# Exploring substitutions in a minibinder against a PIN domain nuclease

The target is a bacterial PIN domain nuclease.

Target sequence: MRLLDSNILIYSQLSEYAYLRPFIFDQDSAVSKITQLEVLGFHRLNDEARQYFVSCFQFINLIEINNSIIDRAILLRQQRKMSLGDAIIAATALCYNATIITRNVKDFAEIAHLNVITPFIVNC

Starting binder sequence: MKEEWKQKIKRVLQAAVDSGLPAEEKLAKIDRAYDFMVNIREAPEEDLPEVEKIVAEFKAEIRAAN

The two are predicted to dock like this:
């Protein structure tokens, strides 16, 4: 299973990053409810972007934030400084044995037992 | 078409039917879902006849309920 962070969805709206869309809609891909909050909760979200992301969340597998995820995120934040969002993403990946798909692999690099990759293409 | 994907399409369209909105708005939601499947998700051309058939069935149910 692949767990996508918010930047993957945000960039996929742009035509330059349309190559992310097949990756996002693969049946093995999922997003956390925290990602839905981050993307749809943005205060400067215009109507076109909002409609795009609403549609994305209808067709992507959505993972609820349950007590096991919260318990794991608590332990992670007790061990190191982490944002609430990053802790929930990492905890979800650990609970589901998922690979985190992110723009910034370094945000998760020091957490044991996580697989983290980037789908972004680096141009020469 | 894969069964998982077919069931996801039906679930999304059924949510529009169950929304409690006026029929006109239900039909608009179904049209937006179809447009997304074709233009953003880029459903394979071989699946389009089946997708269109499913969409037509849900639209017919909405129209018949009015």
């Amino acid at each position: 299973m692949r767990l996508l962070d918010s930047n993957i969805l945000i960039y996929s709206q742009l035509s330059e990053y349309a190559y992310l869309r097949p990756f996002i809609f693969d049946q093995d891909s999922a997003v956390s409810k925290i990602t839905q909050l981050e993307v749809l909760g943005f205060h400067r979200l215009n109507d076109e972007a909002r409609q795009y992301f609403v549609s994305c969340f209808q067709f992507i597998n959505l993972i609820e934030i349950n007590n096991s995820i919260i318990d794991r995120a608590i332990l992670l934040r007790q061990q190191r400084k982490m944002s609430l969002g990053d802790a929930i993403i990492a905890a979800t990946a650990l609970c589901y044995n998922a690979t985190i798909i992110t723009r910034n692999v370094k945000d998760f690099a020091e957490i044991a037992h996580l697989n983290v990759i980037t789908p972004f293409i680096v141009n020469c | 078409m894969k069964e998982e994907w077919k069931q996801k399409i039906k679930r999304v369209l059924q949510a529009a039917v169950d929304s409690g909105l006026p029929a006109e708005e239900k039909l608009a939601k179904i049209d937006r879902a179809y447009d997304f499947m074709v233009n953003i998700r880029e459903a394979p051309e071989e699946d389009l006849p089946e997708v269109e058939k499913i969409v037509a069935e849900f639209k017919a149910e909405i129209r018949a309920a009015n």

The structures and effects on binding described here are a model's predictions, presumably sensible guesses but not measurements.

## M37L

What happens when leucine replaces M37 in the binder's second helix? The modelled interaction stays about the same. Neither version settles convincingly on the target, so there are no contacts to compare. The starting design remains the reference, the best design so far, on which each mutant is built.

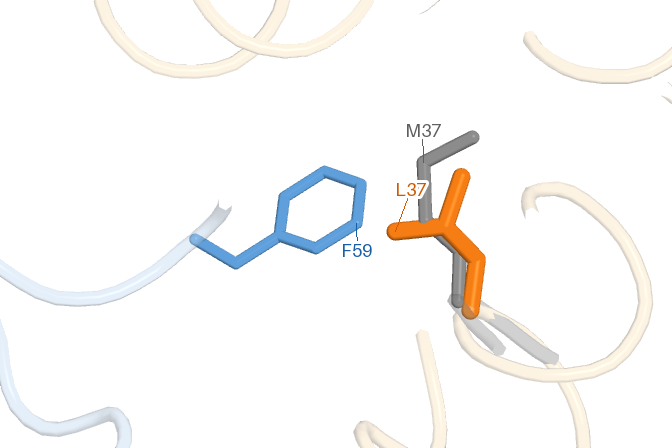
M37L near target F59, with the old side chain in gray, the new one in orange and the target in blue. Dashes in these pictures mark polar contacts in a single prediction; the discussion ignores those that don't recur across predictions.

## F36L

How does leucine fare next door, in place of F36? It weakens the modelled interaction and is dropped. The larger aromatic ring may be useful, but without a reliable placement for either design, contacts cannot explain the result.

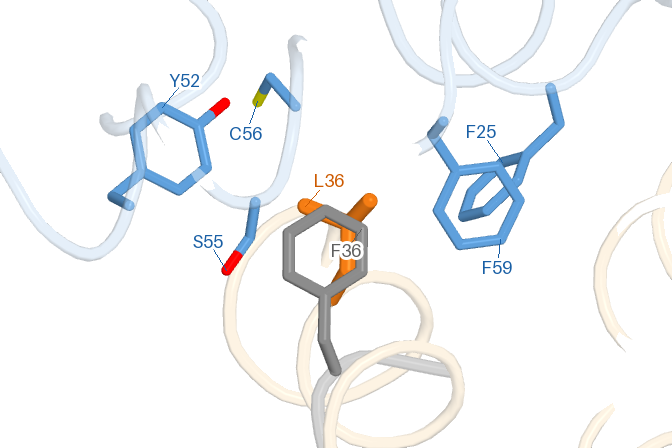
F36L with target F25, Y52, S55, C56 and F59.

## R41M

What if R41, in the same helix, becomes methionine? The modelled interaction gets far stronger. The binder now takes a definite position, with M41 against target F25 and F59. A flexible, nonpolar side chain probably suits these rings better than charged arginine does. This mutant becomes the reference.

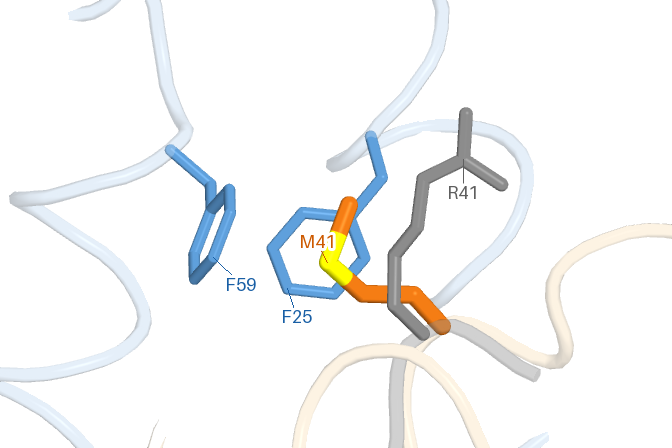
R41M with target F25 and F59.

## E4Y

What does tyrosine do in place of E4, in the first helix? It strengthens the modelled interaction. Glutamate only grazes target Q27, whereas tyrosine rests against it and hydrogen-bonds to target N61. A ring with a polar tip seems well suited to these amide side chains. Binder W5 also shifts from target F59 to F25. E4Y joins R41M in the reference.

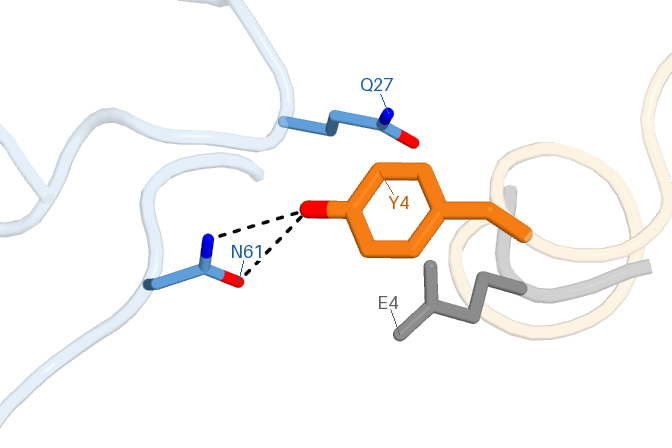
E4Y with target Q27 and N61.

## Y4A

And if the new Y4 is trimmed to alanine? The modelled interaction weakens. The contacts with target Q27 and N61 disappear, binder W5 returns from target F25 to F59, and binder R32 leaves target Q51. This suggests that tyrosine contributes more than the removal of glutamate's charge, and Y4 stays.

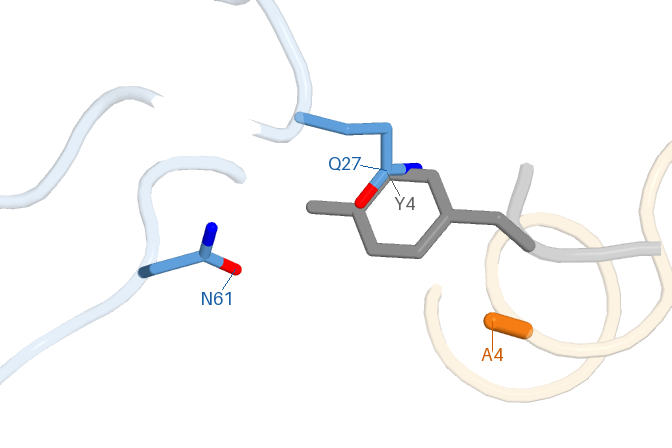
Y4A with target Q27 and N61.

## E42P

How does the binder respond to proline in place of loop residue E42? The modelled interaction is essentially unchanged. Neither residue keeps in contact with the target. The backbone of binder I40 gains a hydrogen bond to target R21, but with no evident benefit, so the substitution is not kept.

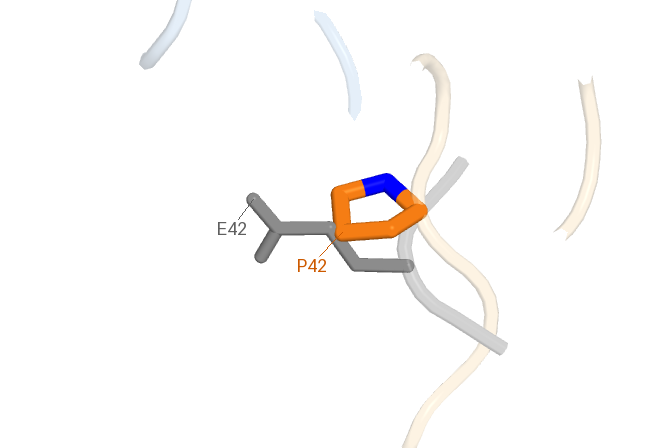
E42P, with no target residue close enough to be drawn.

## A43V

What about valine at the next loop position, A43? The modelled interaction holds about level. Neither side chain engages the target consistently, so the extra nonpolar bulk presumably has nothing to cover. The reference keeps alanine.

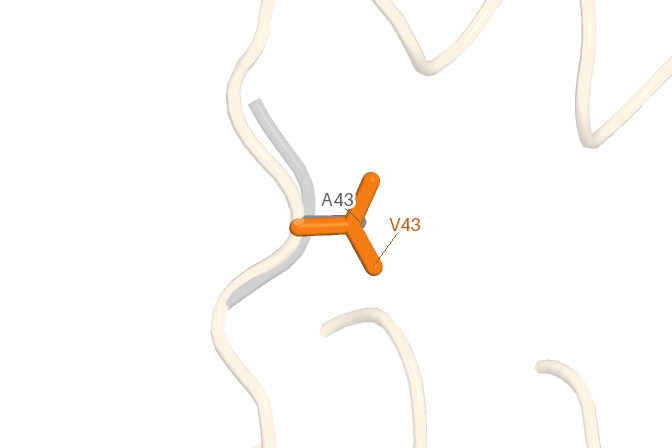
A43V, with no target residue near enough to show.

## K8M

What follows when K8, in the first helix, becomes methionine? The modelled interaction gets far weaker. Lysine lies against target F59 and hydrogen-bonds to that residue's backbone and to target N61. Methionine, lacking the charged amine, keeps only the packing, so that tip probably matters. Binder Y4 also loses its bond to target N61, while binder W5 and R32 leave target F25 and Q51, respectively. K8 stays.

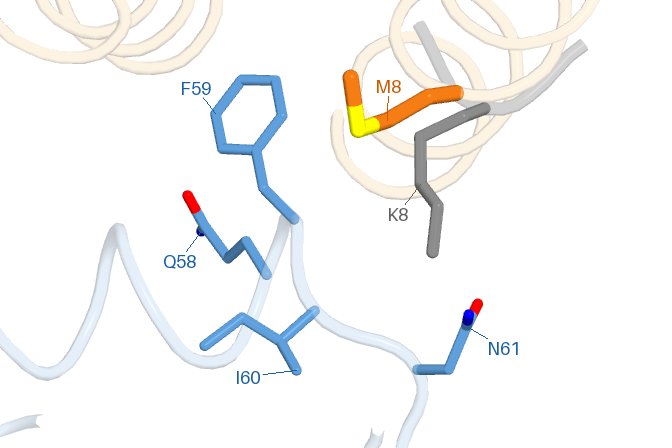
K8M with target Q58, F59, I60 and N61.

## V12P

How does proline do a helical turn further on, in place of V12? The result is a much weaker modelled interaction. Proline still touches target Q58 and F59, but binder Y4 loses its bond to target N61, and binder W5 and K8 stop packing against target F25 and F59, respectively. Proline cannot donate a backbone hydrogen bond and likely distorts the helix carrying these residues. Valine is retained.

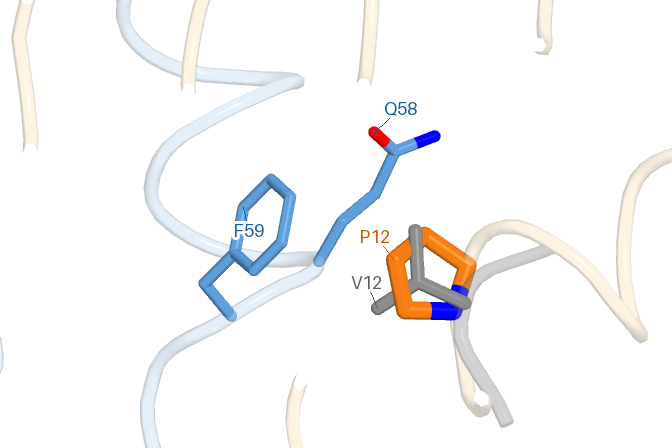
V12P with target Q58 and F59.

## K8Y

What happens with tyrosine at binder position 8? The modelled interaction weakens sharply, and the binder no longer has a dependable placement. A rigid, neutral ring may be unable to fit where slender, charged lysine meets target F59 and N61. The reference is unchanged.

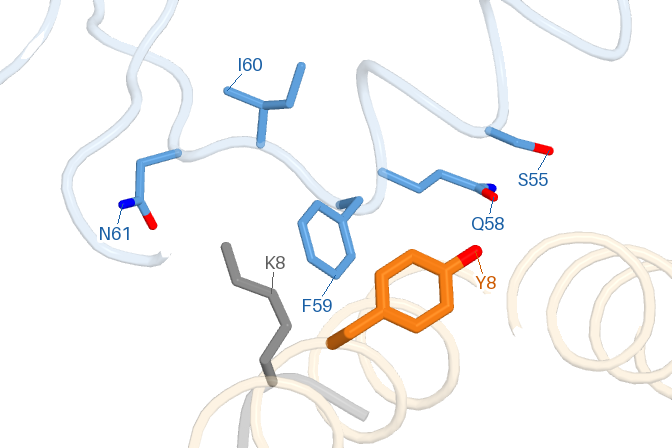
K8Y with target S55, Q58, F59, I60 and N61.

## F36D

What if aspartate replaces F36 in the second helix? The modelled interaction becomes far weaker. In the reference, F36 nestles among target F25, Y52, S55, C56 and F59; with aspartate, the binder's position becomes uncertain. A short, charged side chain probably leaves this largely nonpolar site unfilled and is costly to bury. F36 stays.

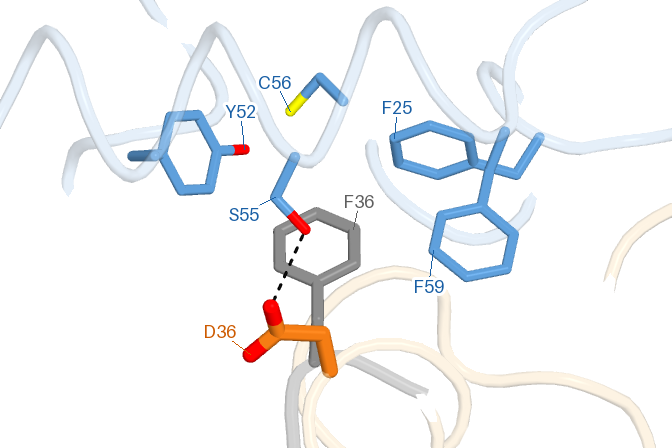
F36D with target F25, Y52, S55, C56 and F59.

## I40E

How does glutamate compare with I40, further along that helix? It gives a weaker modelled interaction and is set aside. Isoleucine leans on target R21 and Y52. Glutamate trades that packing for a salt bridge and a backbone hydrogen bond to R21, and binder R32 loses target Q51. The charge pair apparently does not repay the lost packing.

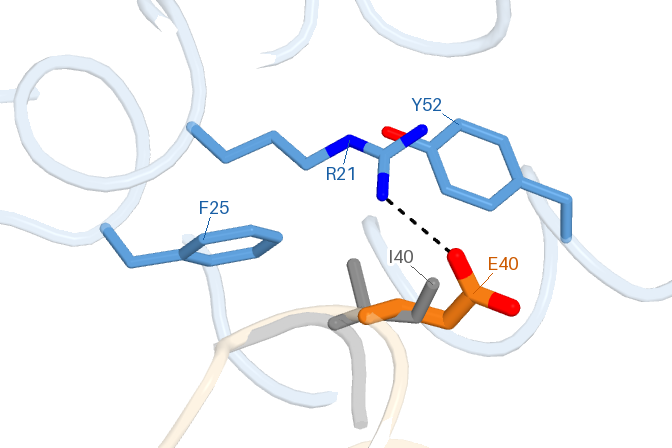
I40E with target R21, F25 and Y52.

## W5L

What comes of exchanging W5, in the first helix, for leucine? The modelled interaction loses strength. Tryptophan reaches target F25, while leucine makes no lasting contact with the target. Nonpolar character alone seems insufficient without the large ring's reach, so W5 remains.

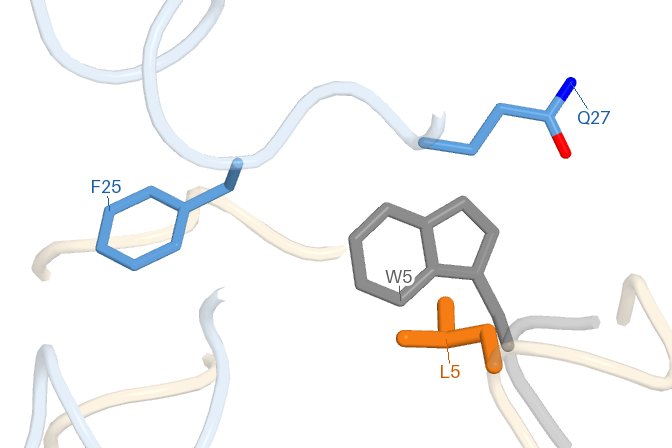
W5L with target F25 and Q27.

## A33M

What if A33, in the second helix, grows into methionine? The modelled interaction gets weaker. Alanine just brushes target F59, whereas methionine presses against target Q58 and F59, and neighbouring binder R32 loses target Q51. The added bulk may nudge the helix out of its preferred position. Alanine is kept.

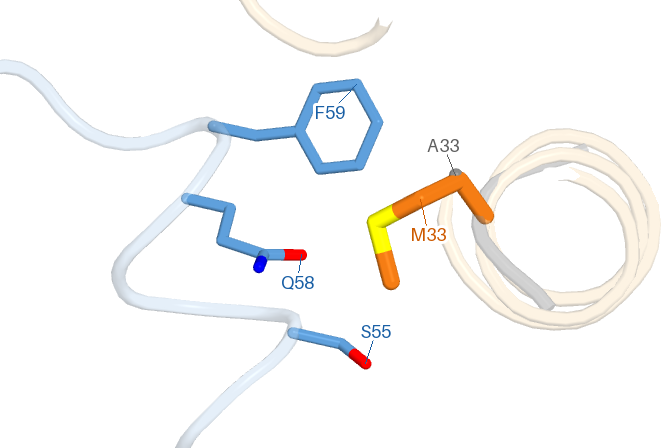
A33M with target S55, Q58 and F59.

## F36W

How does a larger aromatic residue, tryptophan, fare in place of binder F36? It leaves the modelled interaction much weaker. Tryptophan touches the same target residues as phenylalanine, though binder R32 loses target Q51. The contacts hardly explain so large a drop; perhaps the site is too snug for the fused rings. The reference keeps phenylalanine.

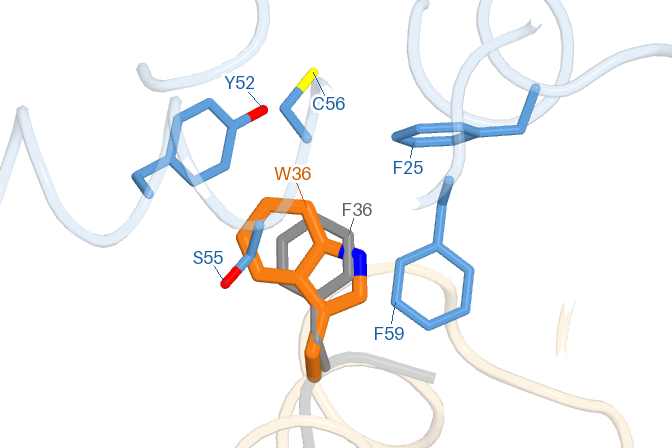
F36W with target F25, Y52, S55, C56 and F59.

## K8F

What does phenylalanine do in place of binder K8? The modelled interaction is far weaker, with no trustworthy arrangement replacing lysine's contacts with target F59 and N61. Methionine, tyrosine and phenylalanine all lack lysine's positive charge, a plausible common cause. Lysine stays.

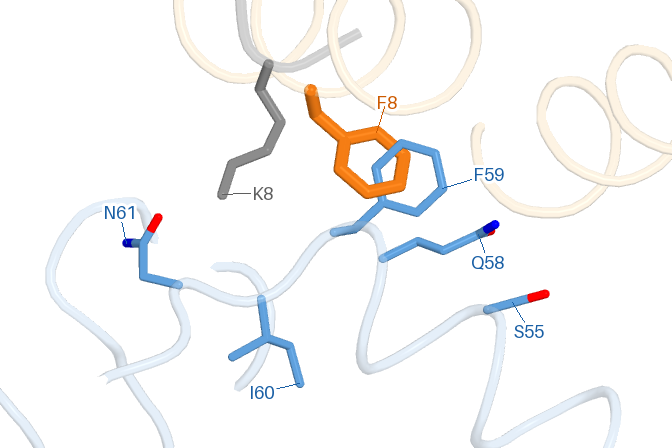
K8F laid onto the reference's pose, with target S55, Q58, F59, I60 and N61.

## R11E

What happens when glutamate reverses the charge of R11 in the first helix? The modelled interaction grows stronger, and this mutant becomes the reference. Neither residue holds a contact with the target, so the effect appears indirect. Binder W5 now also touches target D26, while binder K8 loses its hydrogen bonds to target N61 and the F59 backbone. These changes do not clearly explain the gain, but they suggest that lysine's value goes beyond those particular bonds.

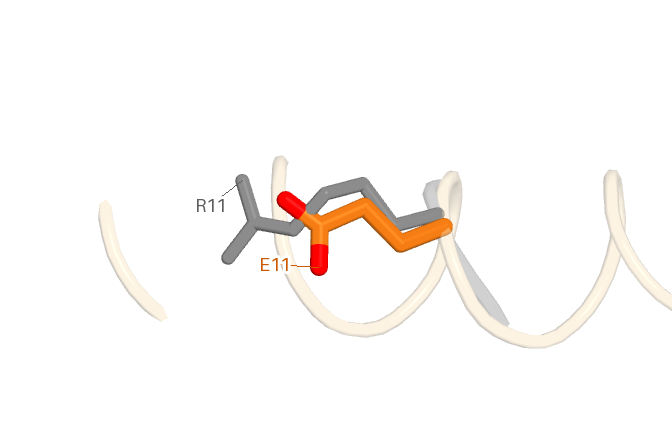
R11E, with no target residue close enough to appear.

## What this target wants from a binder

The best design combines E4Y, R11E and R41M. Its interface is confidently predicted, and its modelled interaction is far stronger than the starting design's.

Final binder sequence: MKEYWKQKIKEVLQAAVDSGLPAEEKLAKIDRAYDFMVNIMEAPEEDLPEVEKIVAEFKAEIRAAN

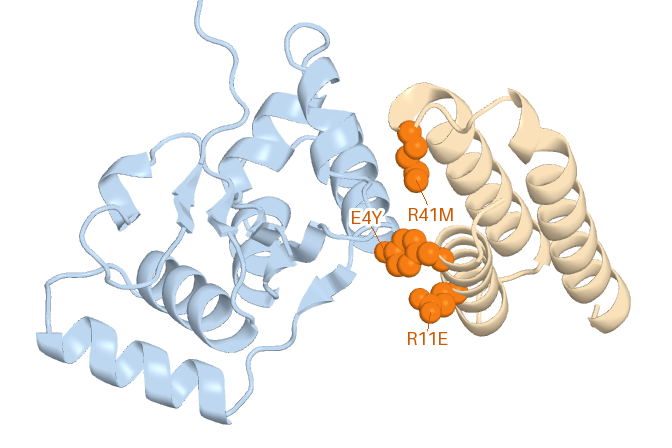
The final complex, with the target in pale blue, the binder in pale orange and the side chains that differ from the start as orange spheres.

The predictions favor well-fitted nonpolar side chains around target F25 and F59. On the binder's second helix, that means phenylalanine at position 36, which also meets target Y52, S55 and C56, and methionine at 41. Beside them, binder M37 covers target F59, binder I40 lies against target R21 and Y52, and binder R32 rests on target Q51.

On the first helix, they favor tyrosine at 4 for target Q27 and N61, tryptophan at 5 for target F25 and D26, lysine at 8 against target F59, and valine at 12 against target Q58 and F59. Glutamate is preferred to arginine at 11, despite making no steady contact.

The predictions argue against acidic residues at binder positions 36 and 40, smaller side chains at 4, 5 and 36, extra bulk at 33 and 36, methionine or aromatic rings at 8, and proline at 12. A new contact alone does not ensure a stronger modelled interaction, so each substitution is best judged together with what its neighbours gain or lose.